User: The target is a bacterial acetyltransferase-related protein: MDRIILEIDANIALKQYIISDSEAIFKLIDNDRSHLSQHGDTTAQKYPTLESVRNSIVNPENTSRLRFGIWDRDVFVGTINITPNEDTLENPIAEVGYFLGEDYQGKGYIGKSLERLIQYAFSELNIQMVYATVARGNNRSANVFIRAGFRENNIPDDQRGFYLERN

The starting binder is a nanobody: QVQLVESGGGLVQAGGSLRLSCVVSGSTLEGNILGWYRQAPGKQRELVAAILPGGRTKYVDSVKGRFTISKDNAKKTVYLQMNSLKPEDTADYFCNLIEVYRGGPQVWGQGTQVTVSS

The two are predicted to dock like this:
Amino acid sequence: MDRIILEIDANIALKQYIISDSEAIFKLIDNDRSHLSQHGDTTAQKYPTLESVRNSIVNPENTSRLRFGIWDRDVFVGTINITPNEDTLENPIAEVGYFLGEDYQGKGYIGKSLERLIQYAFSELNIQMVYATVARGNNRSANVFIRAGFRENNIPDDQRGFYLERN
Amino acid sequence: QVQLVESGGGLVQAGGSLRLSCVVSGSTLEGNILGWYRQAPGKQRELVAAILPGGRTKYVDSVKGRFTISKDNAKKTVYLQMNSLKPEDTADYFCNLIEVYRGGPQVWGQGTQVTVSS
């Protein structure tokens, strides 16, 4: 099956994970484990080995989740995901999430990627609303969603909730 | 633990009105999707009305203009005002909450029976 590729510009694209990406994915995670563990994120802990990355692609726990590498030409800089929740409202909602390698922070990758993924979700996946949760101390991620036009809701616990409805 | 408790059901004559209430504990209403569903004997559960986080409401066609969903965030209560009731509205009515930020799990109440006599 051909991978989903969402073009952003001449250099940047979102490419659905395929097994041949495993080394690039693992290398980014392995190089940045301390950075990726900030704010209680467990992604680095889930993927201790290259084989664990490969297994996650071959045998995904959630088959509805679409995982995209963020590629700047041939450089893997991070990941953006969308997880549809096909509930009984006839218009599904979806969770978005991302992580970005430490050396690629502050370069606009996530803002561009989020905009493109939302366009895909609303036009191709018939998603009516996207949402995200952010650890309360993670102001960088909160600002990404605010700049992308998400509205904030007060939620309990130590997290901040963000949502964006399709027009 | 999130719990939903419905009340306000009962027996009413056709053309009458009822107001259902659903009290939510263990979560908030803000940022979540709130809904009312119904299930008549021998039929599948169907959506009646929902409120999305931005305040937009949705209704199944058969109740538009007759039913109104609303909420009170401070009281953690969701309401369904049912006017111009018909015998075909007879069902168990269930409150529903979708916890958006926790991956969208659904939480259901135990239901309240509405019986509309002709």

How does it sit on the target?

Expert: The structures and binding effects here are inferred by computation, not observed. Numbering runs sequentially along each chain, without an antibody scheme.

The binder's loops cover a patch of target strands. Ile33 in CDR1, Pro53 in CDR2 and Val100 in CDR3 gather around target Met129, with Pro53 also touching target Tyr163 and Val100 target Tyr131. Binder Tyr101 lies against target Thr133, Ile155 and Gly161, while the binder's backbone hydrogen-bonds to target Asn85, Tyr131 and Glu165. Each variant is compared with the template, the best design so far.

User: Does the binder attach better after L52R?

Expert: No, it is predicted to attach about as before, so Leu52 stays. This CDR2 leucine only grazes target Glu165. Arginine hydrogen-bonds to target Gln128, and binder Lys58 gains a salt bridge with target Glu90, without evident net benefit.

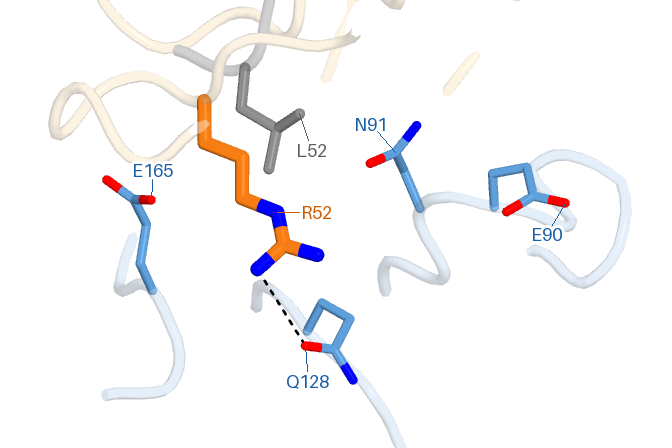
L52R, with the old side chain gray, the new one orange, and target Glu90, Asn91, Gln128 and Glu165 blue. Dashes in these pictures mark polar contacts in a single prediction; the text follows the consensus of the predictions, so the two can differ.

User: Is P53L an upgrade?

Expert: Yes, a large predicted upgrade, and it becomes the template. Leucine keeps proline's contacts with target Met129 and Tyr163 and adds a backbone hydrogen bond to target Asn153, perhaps because the loop is freed from proline's ring. Binder Glu30 also engages target Asn153 and Asn154, although CDR3 loses some backbone bonding.

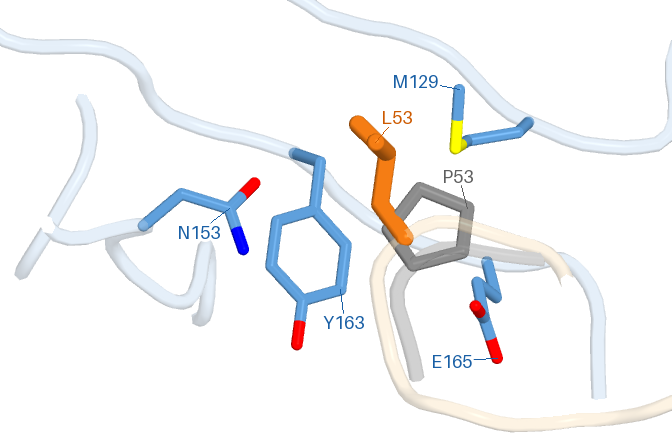
P53L beside target Met129, Asn153, Tyr163 and Glu165.

User: Is the variant with G31V and I33T a stronger binder or a weaker one?

Expert: A weaker one, as modelled. In CDR1, Val31 rests on target Asn153 and Ile155, which glycine only brushes, while the smaller, polar Thr33 keeps target Leu89 but loses Ile93. Binder Glu30 loses its contacts too. Either change could be responsible, and neither is kept.

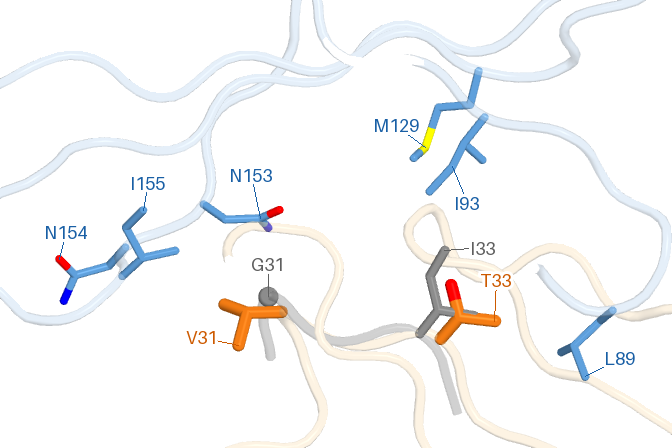
G31V and I33T with target Leu89, Ile93, Asn153 and Ile155.

User: What's the verdict on L53M with I98K?

Expert: Favourable: predicted binding improves, and both enter the template. The flexible Met53 trades target Tyr163 for Ile93 and Tyr131, keeping Met129 and the backbone bond. In CDR3, Ile98 touches target Leu89, whereas Lys98 meets target Thr88 and forms a salt bridge with Asp87. A positive charge plausibly suits that acidic loop, but this variant cannot divide the credit.

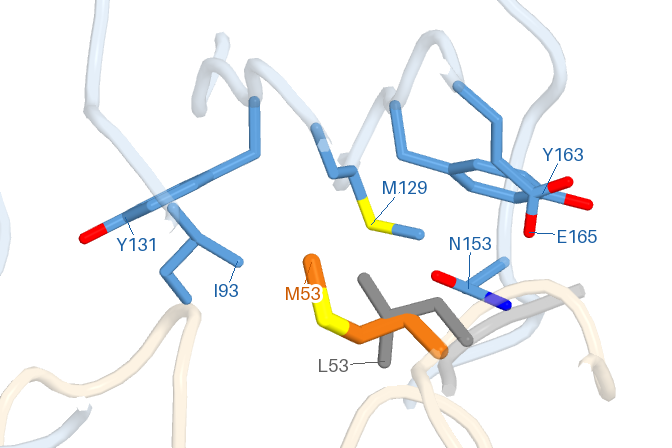
L53M among target Ile93, Met129, Tyr131 and Tyr163.

User: Does the binder attach better after M53L and G55D?

Expert: No, it is predicted to attach less well, so the template stands. Leu53 gives up target Ile93 and Tyr131 for Tyr163. Binder Gly55 skims target Glu165, but aspartate finds no lasting partner, and binder Arg56 stops resting against Glu165. Repulsion between the acids may contribute.

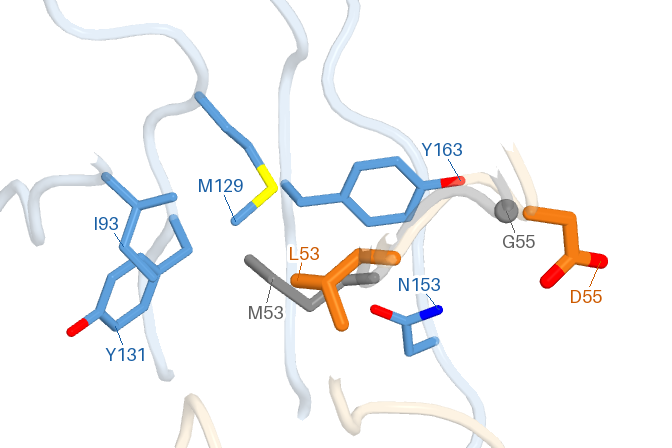
M53L and G55D with target Ile93, Met129, Tyr131 and Tyr163.

User: Is M53L alone an upgrade?

Expert: No, a predicted downgrade, and it is not adopted. Leucine again exchanges target Ile93 and Tyr131 for Tyr163, and binder Leu52 leaves target Asn91 and Met129. Methionine's longer reach seems to suit this template.

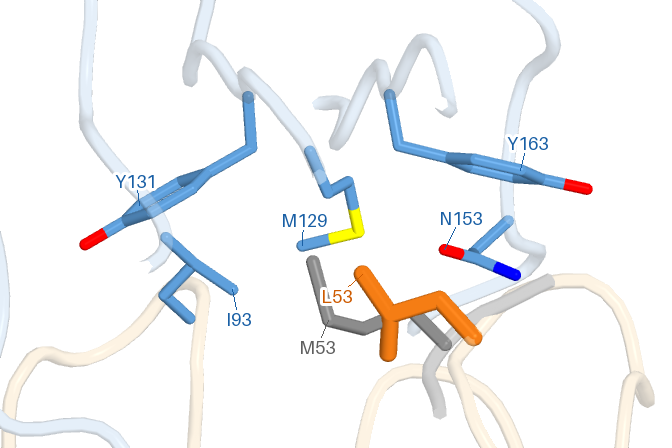
M53L near target Ile93, Met129, Tyr131 and Tyr163.

User: Do K58R and Y101L make a stronger binder or a weaker one?

Expert: A far weaker one, by prediction. Tyr101 spans target Tyr131, Thr133, Asn153, Ile155, Gly161 and Phe162, hydrogen-bonding to Asn153 and the Phe162 backbone. Leucine retains most of the packing, but its nonpolar side chain makes neither bond. In CDR2, Arg58 keeps lysine's bonds to target Glu90 and Asn91 but loses Gln128, so both changes may cost something.

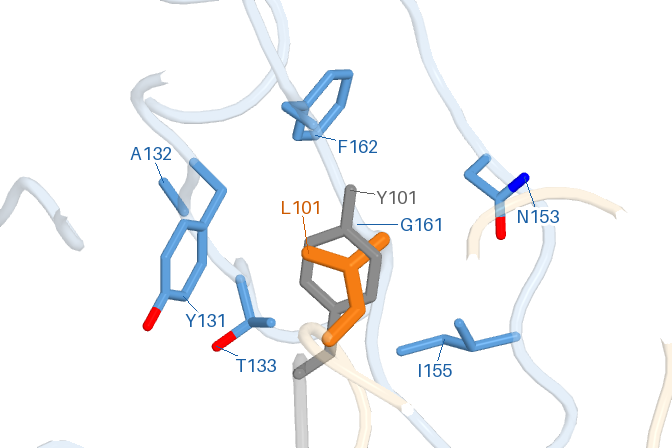
Y101L against target Tyr131, Thr133, Asn153 and Phe162.

User: What's the verdict on E30D with V100F?

Expert: Unfavourable, with much weaker computed binding. The shorter Asp30 loses glutamate's hold on target Asn153 and Asn154. Val100 touches target Ile93 and Tyr131, whereas phenylalanine lies on Tyr131, Ile155 and Gly161. Binder Met53 also loses target Ile93 and Tyr131, suggesting a disturbed hydrophobic centre.

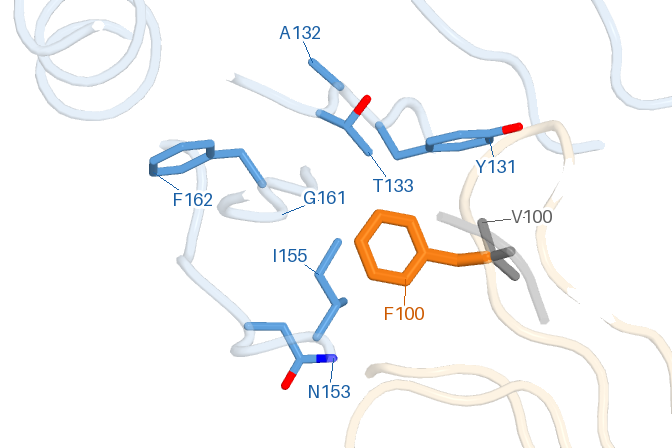
V100F with target Tyr131, Ile155 and Gly161.

User: After Y101E and G104A, does the binder attach better?

Expert: No, it is expected to attach far less well. No reliable arrangement emerges, so the new contacts are unknown. Glutamate replaces a broadly packed ring with a charge, and alanine may restrict CDR3 where Gly104 brushes target Asp87. Either could contribute.

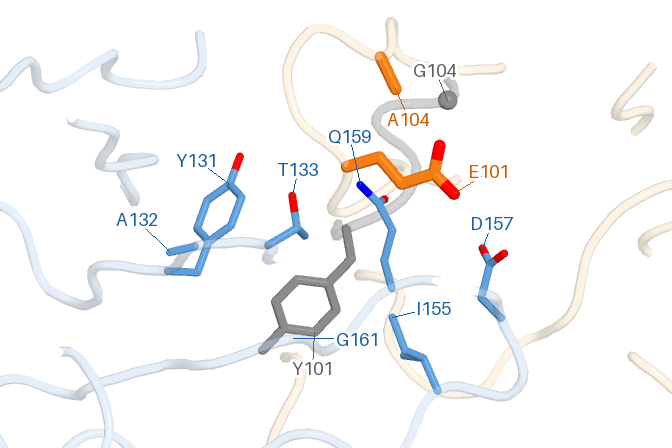
Y101E and G104A with target Tyr131, Thr133, Ile155 and Asp157.

User: Is A50E an upgrade?

Expert: No, a large predicted downgrade. Ala50 in CDR2 lightly touches target Asn91, while glutamate finds no stable contact, and binder Met53 loses target Ile93 and Tyr131. A larger, negative side chain may fit poorly near the target's acidic loop.

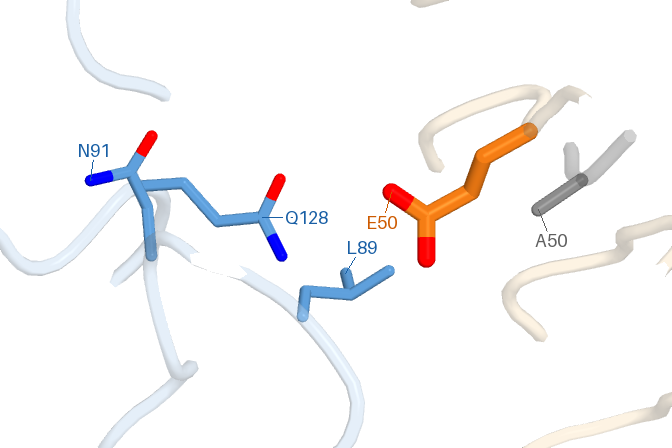
A50E near target Leu89, Asn91 and Gln128.

User: Which describes the M53T variant, stronger or weaker?

Expert: Far weaker in the predictions, which cannot place the binder with confidence. Threonine is short, branched and polar, so it probably cannot replace methionine across target Ile93, Met129 and Tyr131.

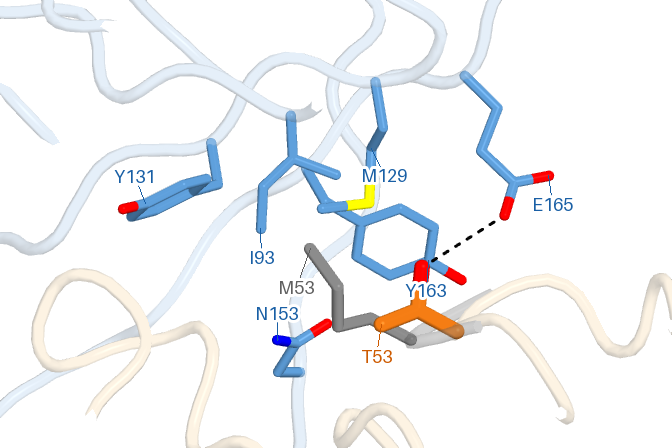
M53T with target Ile93, Met129 and Tyr131.

User: What's the verdict on G31A with G55Y?

Expert: Unfavourable, with much weaker predicted binding. Ala31 settles against target Asn153, but Tyr55 gains no steady partner, and binder Glu30 lets go of target Asn153 and Asn154. The glycines hardly touch the target, so their value may lie in the loop shapes they allow.

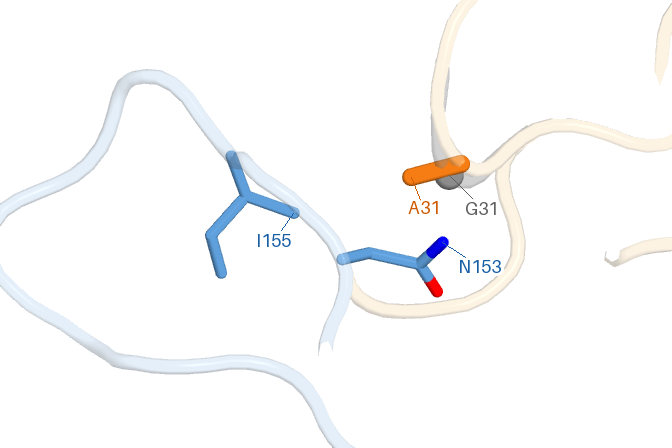
G31A beside target Asn153 and Ile155.

User: Does the binder attach better with G31Y and G54A?

Expert: No, modelled attachment is far poorer. Where the glycines make only glancing contact, Tyr31 covers target Asn153 through Pro156 and Ala54 meets target Tyr163. Yet binder Glu30 again loses its hold, and the added packing may not repay that disruption.

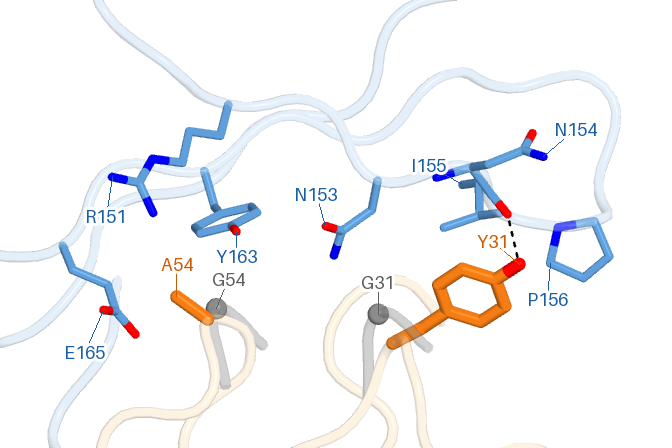
G31Y and G54A with target Asn153, Asn154, Pro156 and Tyr163.

User: Is R56W an upgrade?

Expert: No, a computed downgrade. Arg56 in CDR2 forms a salt bridge with target Glu165 and hydrogen-bonds to the backbone of target Arg166. Tryptophan turns to target Gln128 and bonds to Glu165 through its backbone. Losing the charge pair is a likely cost.

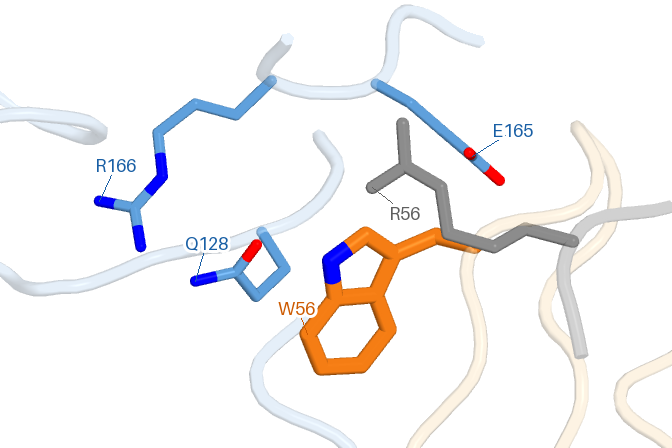
R56W near target Gln128, Glu165 and Arg166.

User: Is the R102K variant stronger or weaker than the template?

Expert: Neither; it is predicted to bind equivalently, and Arg102 stays. This CDR3 arginine forms a salt bridge with target Asp157, which lysine scarcely reaches, so that bridge appears to add little.

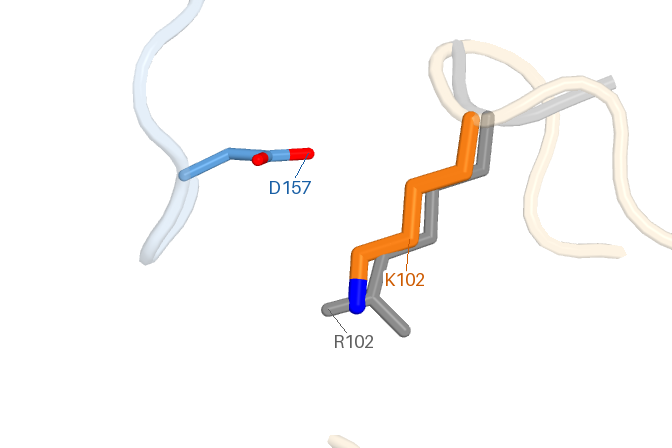
R102K beside target Asp157.

User: What's the verdict on M53L with G104N?

Expert: Favourable: predicted binding improves, making this the template. Leu53 returns to target Met129 and Tyr163, leaving Ile93 and Tyr131. Since M53L alone does worse on the same template, the gain points to G104N, at least alongside leucine. The contacts don't explain it: Asn104, like glycine, only grazes target Asp87.

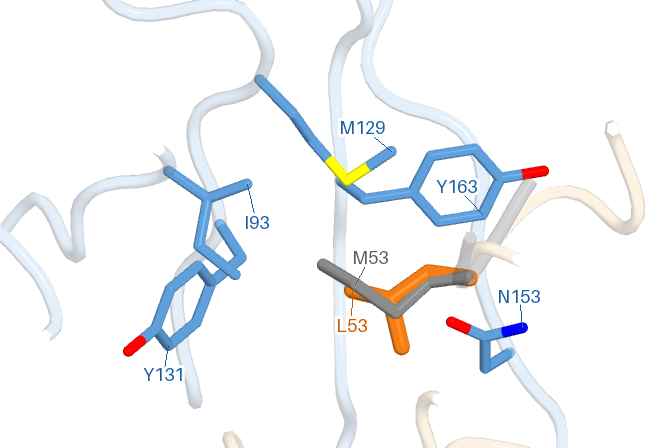
M53L among target Ile93, Met129, Tyr131 and Tyr163.

User: Does the binder attach better after E30Q and L53I?

Expert: No, it is expected to attach less well. Ile53 keeps leucine's partners, but Gln30 only skims target Asn154, where glutamate rests. The whole binder shifts, and its Leu47 and Lys98 lose packing against target Glu90 and Asp87, respectively. Either the lost charge or isoleucine's branching near the backbone could be behind this.

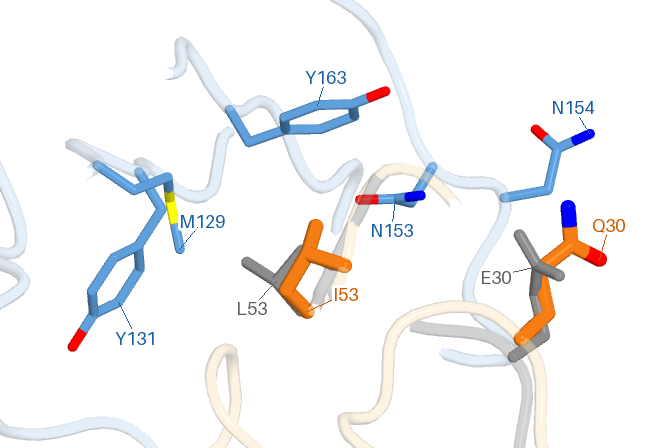
L53I and E30Q with target Met129, Asn153, Asn154 and Tyr163.

User: Is G31P with R56T an upgrade?

Expert: No, a predicted downgrade. Pro31 presses on target Asn153 and Ile155 more than glycine does, but binder Glu30 loses target Asn154. Thr56 reduces the salt bridge with target Glu165 to a hydrogen bond. Both losses may matter.

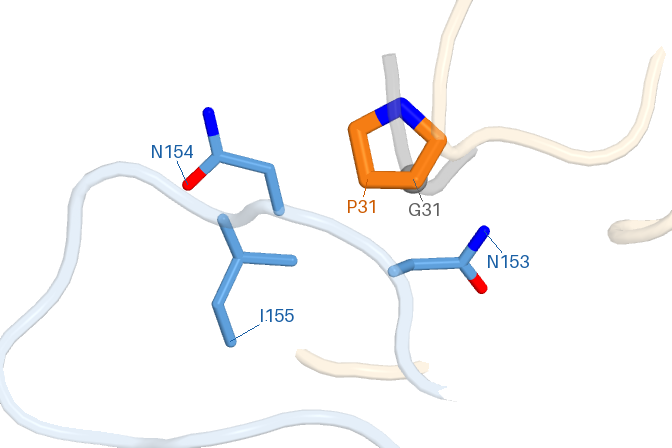
G31P beside target Asn153, Asn154 and Ile155.

User: Which design is best overall?

Expert: The one carrying P53L, I98K and G104N: QVQLVESGGGLVQAGGSLRLSCVVSGSTLEGNILGWYRQAPGKQRELVAAILLGGRTKYVDSVKGRFTISKDNAKKTVYLQMNSLKPEDTADYFCNLKEVYRGNPQVWGQGTQVTVSS

It is predicted to bind far better than the start, with a confidently modelled interface.

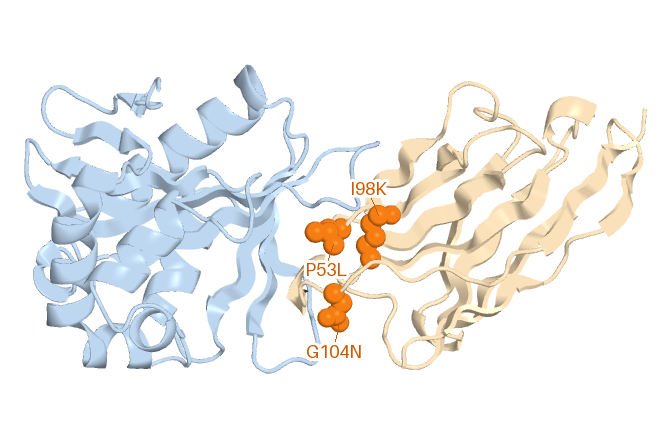
The final complex, with the target pale blue, the binder pale orange, and the side chains from P53L, I98K and G104N as orange spheres.

User: What does this target want from a binder?

Expert: The predictions favour a hydrophobic centre on the target's strands. That means leucine or methionine at binder position 53 against target Met129, a compact Val100 against target Ile93 and Tyr131, and Tyr101 supplying both an aromatic surface and a hydrogen bond to target Asn153.

Around that centre, they favour positive side chains facing acids: binder Arg56 at target Glu165, and probably Lys98, which finally pairs with target Glu90, though its effect is never isolated. Binder Tyr37, Leu47, Lys58 and Gln106 also hold that acidic loop, and Glu30 rests on target Asn154. Binder Asn104 helps alongside Leu53 for unclear reasons, while position 102 accepts arginine or lysine.

They disfavour glutamate at binder position 50, proline or threonine at 53, and tryptophan at 56. Every variant replacing binder Glu30, Gly31, Gly54, Gly55, Val100 or Tyr101 also fares worse, though always with two changes at once. Side chains at 31 repeatedly gain contact while Glu30 loses it, so the predictions favour leaving that glycine in place.